# Nanobody variants against a Gammaproteobacteria orphan protein

Target, an orphan protein from Gammaproteobacteria: MELYKQEFGQNFDLGFDFKDHPYLIDKSWHNDQCPSFYFKVGEQYYVLWVDYADVEQREEDTPRYVIVEAINEGTSELPEVYAGGGKIVFECEGYTDLKLFLACSQQSHVTH

Starting nanobody, numbered sequentially along the chain: EVQLVESGGGLVQAGGSLRLSCVASGITISNLFLAWYRQPPGNERDWVATIFRQYTRYADSVKGRFTVSRDNAKNTLYLQMNSLEPEDTATYYCWDFNNKIWGQGTLVTVSS

Folding the sequences together gives this model.
Amino acid sequence: MELYKQEFGQNFDLGFDFKDHPYLIDKSWHNDQCPSFYFKVGEQYYVLWVDYADVEQREEDTPRYVIVEAINEGTSELPEVYAGGGKIVFECEGYTDLKLFLACSQQSHVTH
Amino acid sequence: EVQLVESGGGLVQAGGSLRLSCVASGITISNLFLAWYRQPPGNERDWVATIFRQYTRYADSVKGRFTVSRDNAKNTLYLQMNSLEPEDTATYYCWDFNNKIWGQGTLVTVSS
């Protein structure tokens, strides 16, 4: 059973199929507000926070999906990824926009 | 207060090139998640390209022909369109995913 379901409930709805995004690494913990996943783009780590679909269940007045810059304070083999104090780089309510952002971040094109 | 204004549209022969501009005011675009969309006559708005920092992604129909870029000093998003086809005829819009703002659009007509 996926870690986020262990930590937040077997019926937690991400709003998308986790299998479509294999680069997301589940780091969910029950003492956090909602599930979280880290990913890497180049050398920069990010954390995706996935809140409840139902606004009434959310602890913060924020969109369902929030992506922040993060730091790996561990090693590449044993990551310890923290989002605390990181800049919010993207947030959205619906999966359609999240999907576009994640797909863009996983495409390797050099632009200026 | 915050505006995106597209320009550079016009009539062009098939095989030709155009460069569209999207000038932002009231916001700084350097770290935003931005896109180009297009609306062919009588059809829905379609995604064309996205850019976040140095990362870009393109719709399959325009890959290799279109290039999205950004000039932070001019606070301007560009779309370089090469090898234009009649199927590229549309009103082109820039979109800011972070602030949820559309531009007004610029019409591109590609003649055979």

All structures here were modeled, and every effect on binding is a prediction drawn from them rather than a measurement.

## F33L

Predicted engagement of the target by the F33L variant waned sharply. In the template (the best design so far), F33 of CDR1 lay against target F90, L100, F101 and C104. The leucine variant could not be placed reliably, suggesting that this hydrophobic patch needed a broad ring.

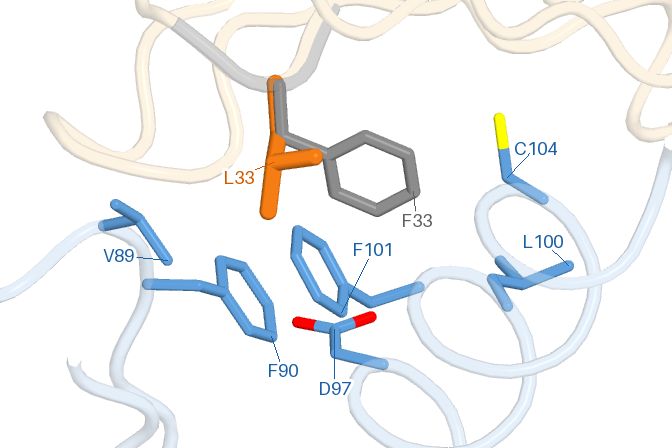
F33L overlaid on the template's pose near target F90, L100, F101 and C104, with the old side chain gray, the new one orange and target residues blue. Here and below, any dashes link polar atoms that lie close in one sampled model; the discussion ignores those that don't recur across predictions.

## Q54P and R57Q

The model suggested that Q54P with R57Q left affinity far lower than before. In CDR2, Q54 had formed a backbone hydrogen bond with target T111, while R57 rested on target A103, C104 and Q107. No dependable binding geometry emerged. Proline may have distorted the loop, or glutamine covered the helix poorly; their effects could not be separated.

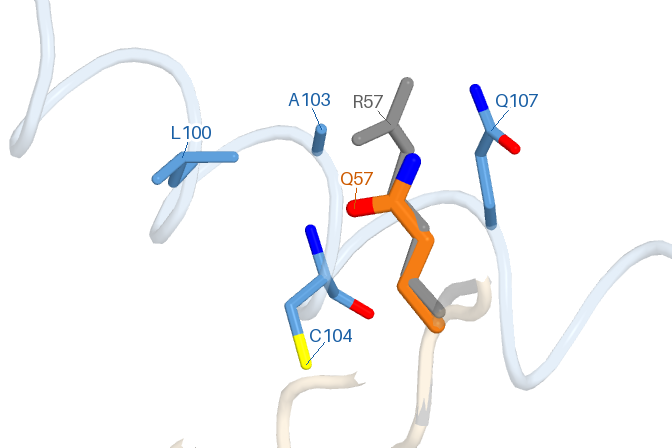
R57Q beside target A103, C104 and Q107.

## F52A

In the F52A variant, computed recognition of the target was much poorer than in the template. F52 of CDR2 had contacted target V89 and F101. A methyl group probably could not reach these nonpolar residues, and the complex became uncertain.

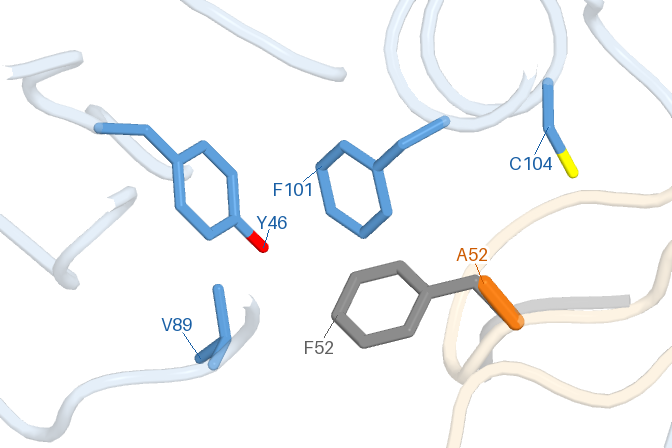
F52A superimposed on the template's pose near target V89 and F101.

## F33Y

Modeled engagement fell steeply with F33Y, and no trustworthy arrangement was found. Tyrosine kept the ring that had faced target F90, L100, F101 and C104, so its added hydroxyl was presumably too bulky or polar there.

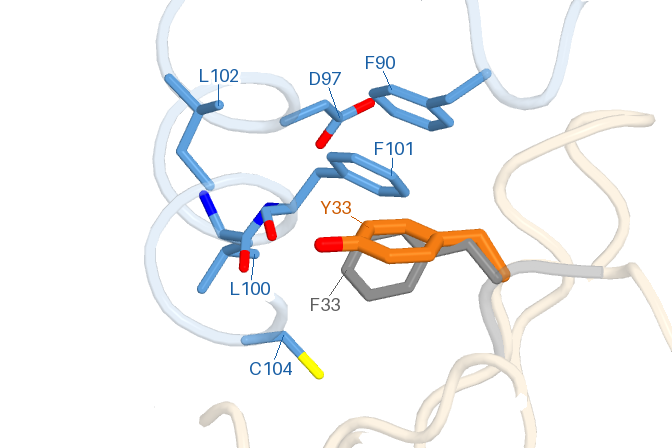
F33Y overlaid on the template's pose near target F90, L100, F101 and C104.

## F33M

The model put affinity after F33M well below the template's and gave no reliable placement. Methionine, though hydrophobic, is flexible and apparently could not stand in for a flat ring against target F90 and F101.

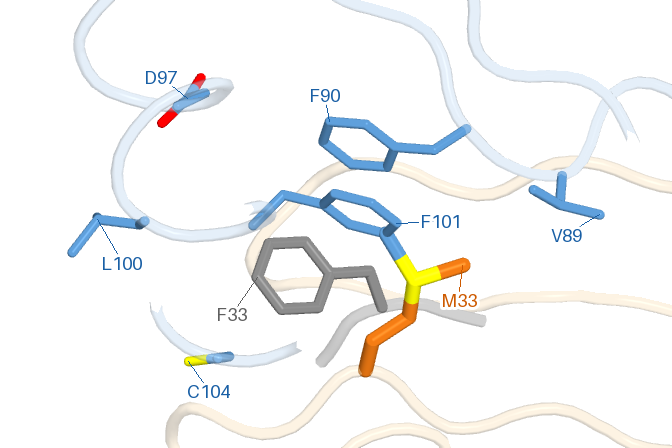
F33M among target F90, L100, F101 and C104.

## F52L

In the F52L variant, predicted recognition was far weaker than in the template, and the binding mode was unresolved. Leucine restored some of the bulk that alanine lacked, but target V89 and F101 seemed to require a larger, aromatic partner.

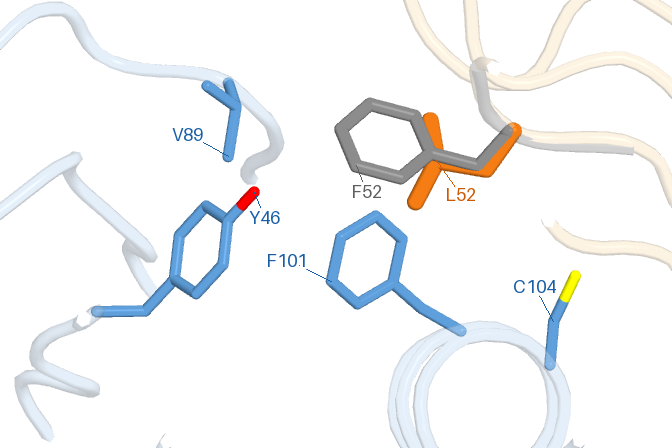
F52L superimposed on the template's pose near target V89 and F101.

## K100L

Computed engagement by the K100L variant dropped heavily, with no credible complex. K100 of CDR3 had only grazed target E91, which did not explain so large an effect. Losing a positive charge near that glutamate may have mattered.

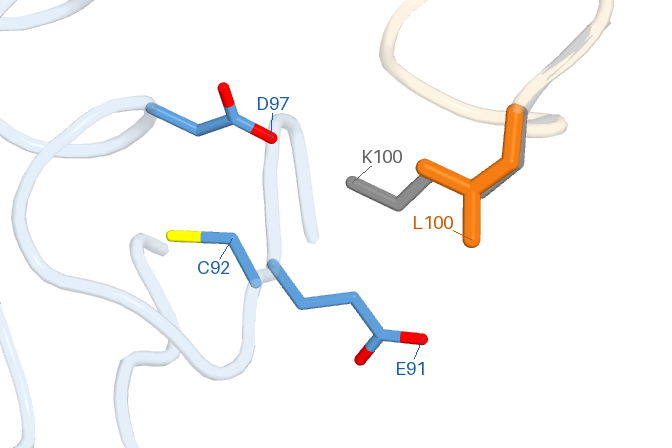
K100L overlaid on the template's pose near target E91, C92 and D97.

## I51T and R57L

The model suggested that I51T with R57L left affinity higher than before. Both lay in CDR2. L57 kept arginine's contacts with target A103, C104 and Q107. Binder residue 51 still brushed target C104 but no longer T111, and binder T50 loosened against C104. Leucine plausibly suited this uncharged surface better than arginine, though neither replacement was isolated. The pair entered the template.

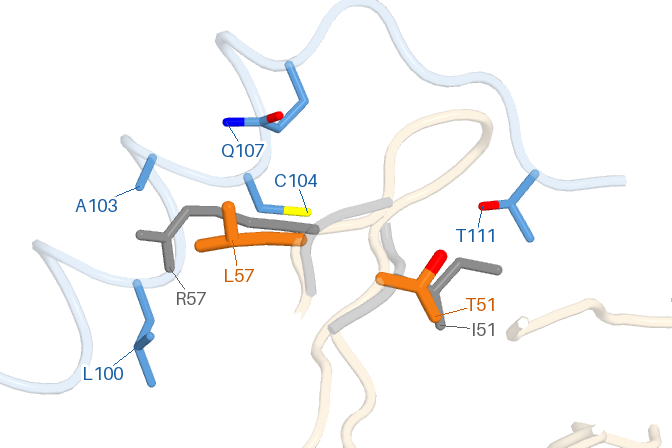
R57L and I51T near target A103, C104, Q107 and T111.

## Q54L and N98Y

With Q54L and N98Y, modeled recognition was much poorer than in the template. Q54 had by then only skimmed target H109 and V110, whereas N98 of CDR3 hydrogen-bonded to the backbone of target V89. The variant could not be positioned with confidence. Tyrosine may have disrupted that bond, but Q54L could also have contributed.

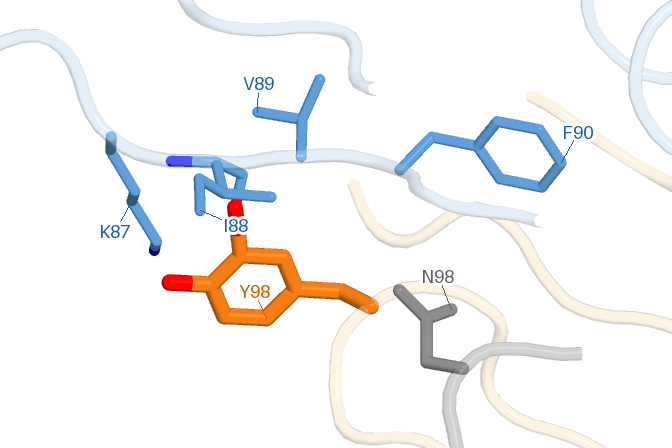
N98Y beside target I88, V89 and F90.

## Y55L

Predicted engagement by the Y55L variant intensified. In CDR2, Y55 had leaned on target V41 and C104. L55 gave up V41, kept C104 and reached S105 and H109. The compact side chain perhaps fitted better where the target's helix ended. Y55L was carried forward.

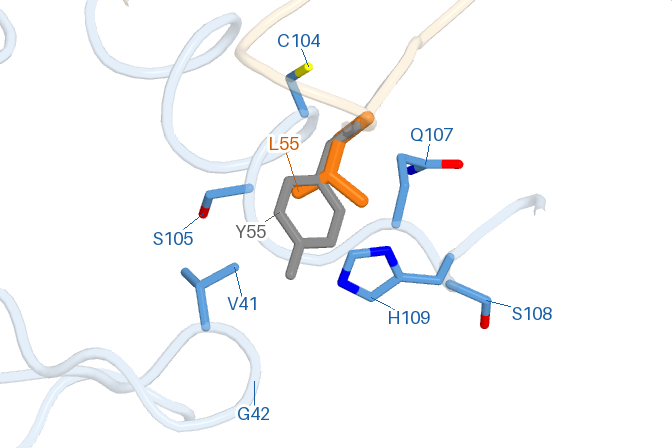
Y55L near target V41, C104, S105 and H109.

## T51L

The model suggested that T51L left affinity about where it was. Threonine and leucine alike made only glancing contact with target C104, so this position appeared peripheral. Binder L55 lost its contact with target H109 at no evident cost. The template kept T51.

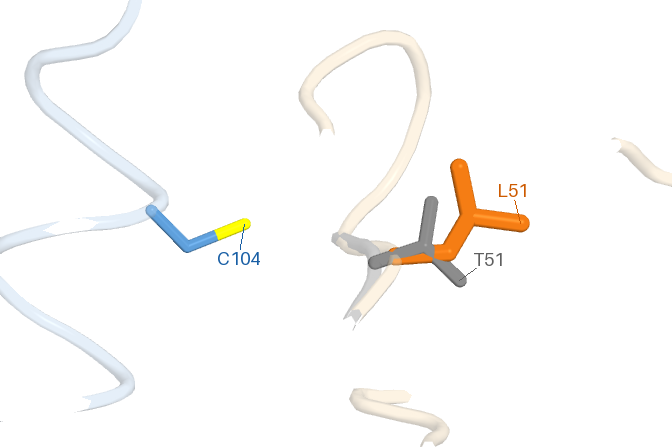
T51L next to target C104.

## F52W

In the F52W variant, computed recognition improved over the template. F52 had been lying against target Y46, V89 and F101; tryptophan held these and added V41 and S105. Together with the alanine and leucine results, this implied a site that rewarded a wide aromatic surface. W52 joined the template.

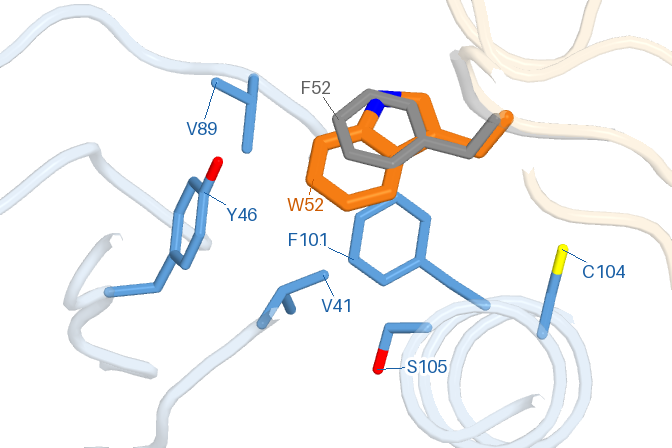
F52W among target V41, Y46, V89, F101 and S105.

## T50S and T51I

Modeled engagement strengthened with T50S and T51I, the latter restoring the original isoleucine. In CDR2, T50 had lightly touched target L100 and C104, while S50 brushed only C104. Binder residue 51 stayed marginal to C104. These contacts did not account for the gain, and neither replacement could be credited alone. Both were kept.

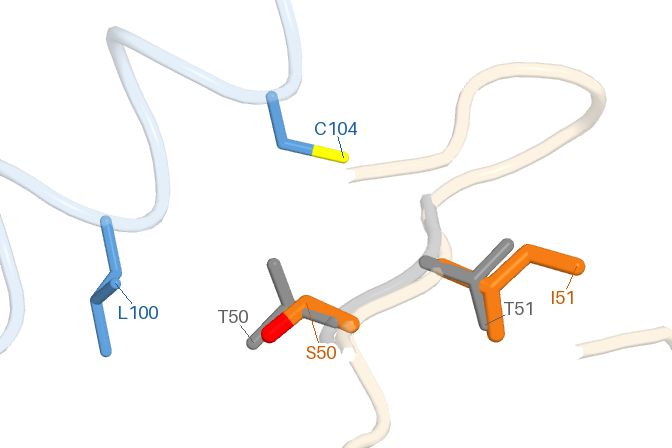
T50S and T51I near target L100 and C104.

## F33H

The model indicated that F33H left affinity far lower than before. Histidine still met target F90, L100 and F101 but lost C104, while binder L55 regained target H109. The smaller, polar ring was probably a poor match for this hydrophobic patch.

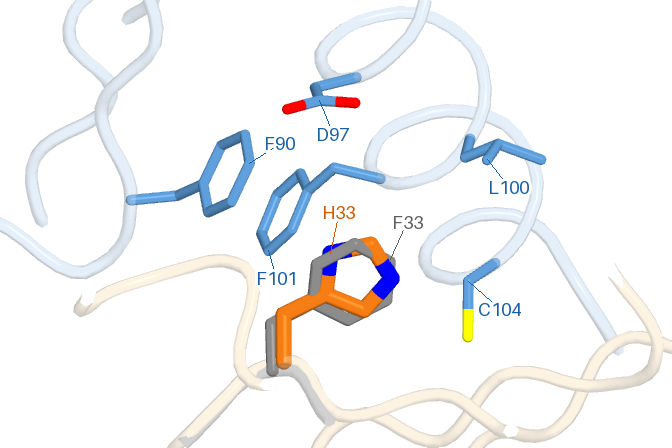
F33H among target F90, L100, F101 and C104.

## F33R

In the F33R variant, predicted recognition fell far below the template's, and no convincing complex formed. Arginine would have brought a charge against target F90, L100, F101 and C104, likely a costly substitute for phenylalanine's nonpolar face.

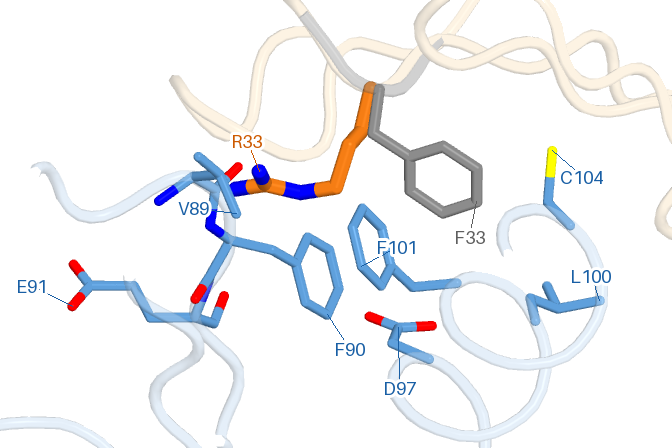
F33R overlaid on the template's pose near target F90, L100, F101 and C104.

## R53Q and T56I

Computed engagement persisted essentially unchanged with R53Q and T56I, both in CDR2. Q53 preserved arginine's hydrogen bond to target Y46, suggesting that the charge was dispensable. I56 skimmed target C104 and Q107 as threonine had, but no longer V110. Binder L55 picked up target Q107 and H109 without evident benefit. The template was left as it stood.

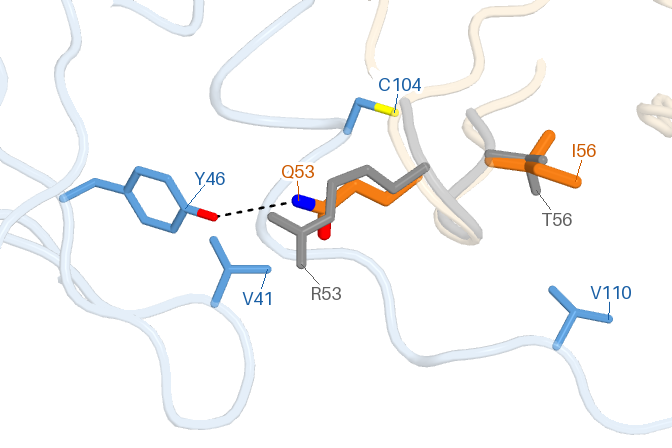
R53Q and T56I near target Y46, C104 and V110.

## The resulting design

The best design carried T50S, F52W, Y55L and R57L. It had a confidently modeled interface and was predicted to bind far better than the starting nanobody.

Final sequence: EVQLVESGGGLVQAGGSLRLSCVASGITISNLFLAWYRQPPGNERDWVASIWRQLTLYADSVKGRFTVSRDNAKNTLYLQMNSLEPEDTATYYCWDFNNKIWGQGTLVTVSS

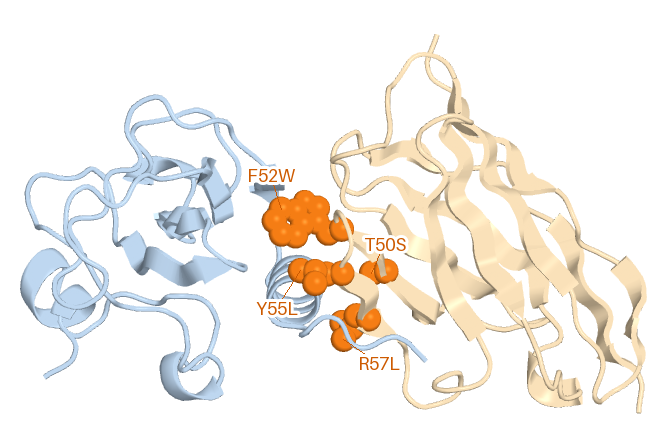
The whole final complex, with the target pale blue, the binder pale orange and the side chains that differ from the start as orange spheres.

## What the target wants from a binder

The predictions favored aromatic coverage of the hydrophobic surface formed by target V89, F90, L100, F101 and C104. Binder position 33 needed phenylalanine: leucine, methionine, tyrosine, histidine and arginine all fared much worse. Position 52 did best with tryptophan and poorly with alanine or leucine. Binder W47, against target L100, and F97, against target F90 and D97, completed this core but were never varied.

Along target A103 to Q107, the models favored leucine at binder position 55, and at 57 as part of a paired change. Serine at 50 was likewise favored only within a pair, while positions 51 and 56 appeared tolerant.

Polar contacts bordered the core. Either arginine or glutamine at binder position 53 hydrogen-bonded to target Y46, and in the final model binder N98 and K100 bonded to the backbones of target V89 and E91, respectively. The predictions favored keeping N98 and K100, and avoiding K100L and the pairs Q54P with R57Q and Q54L with N98Y.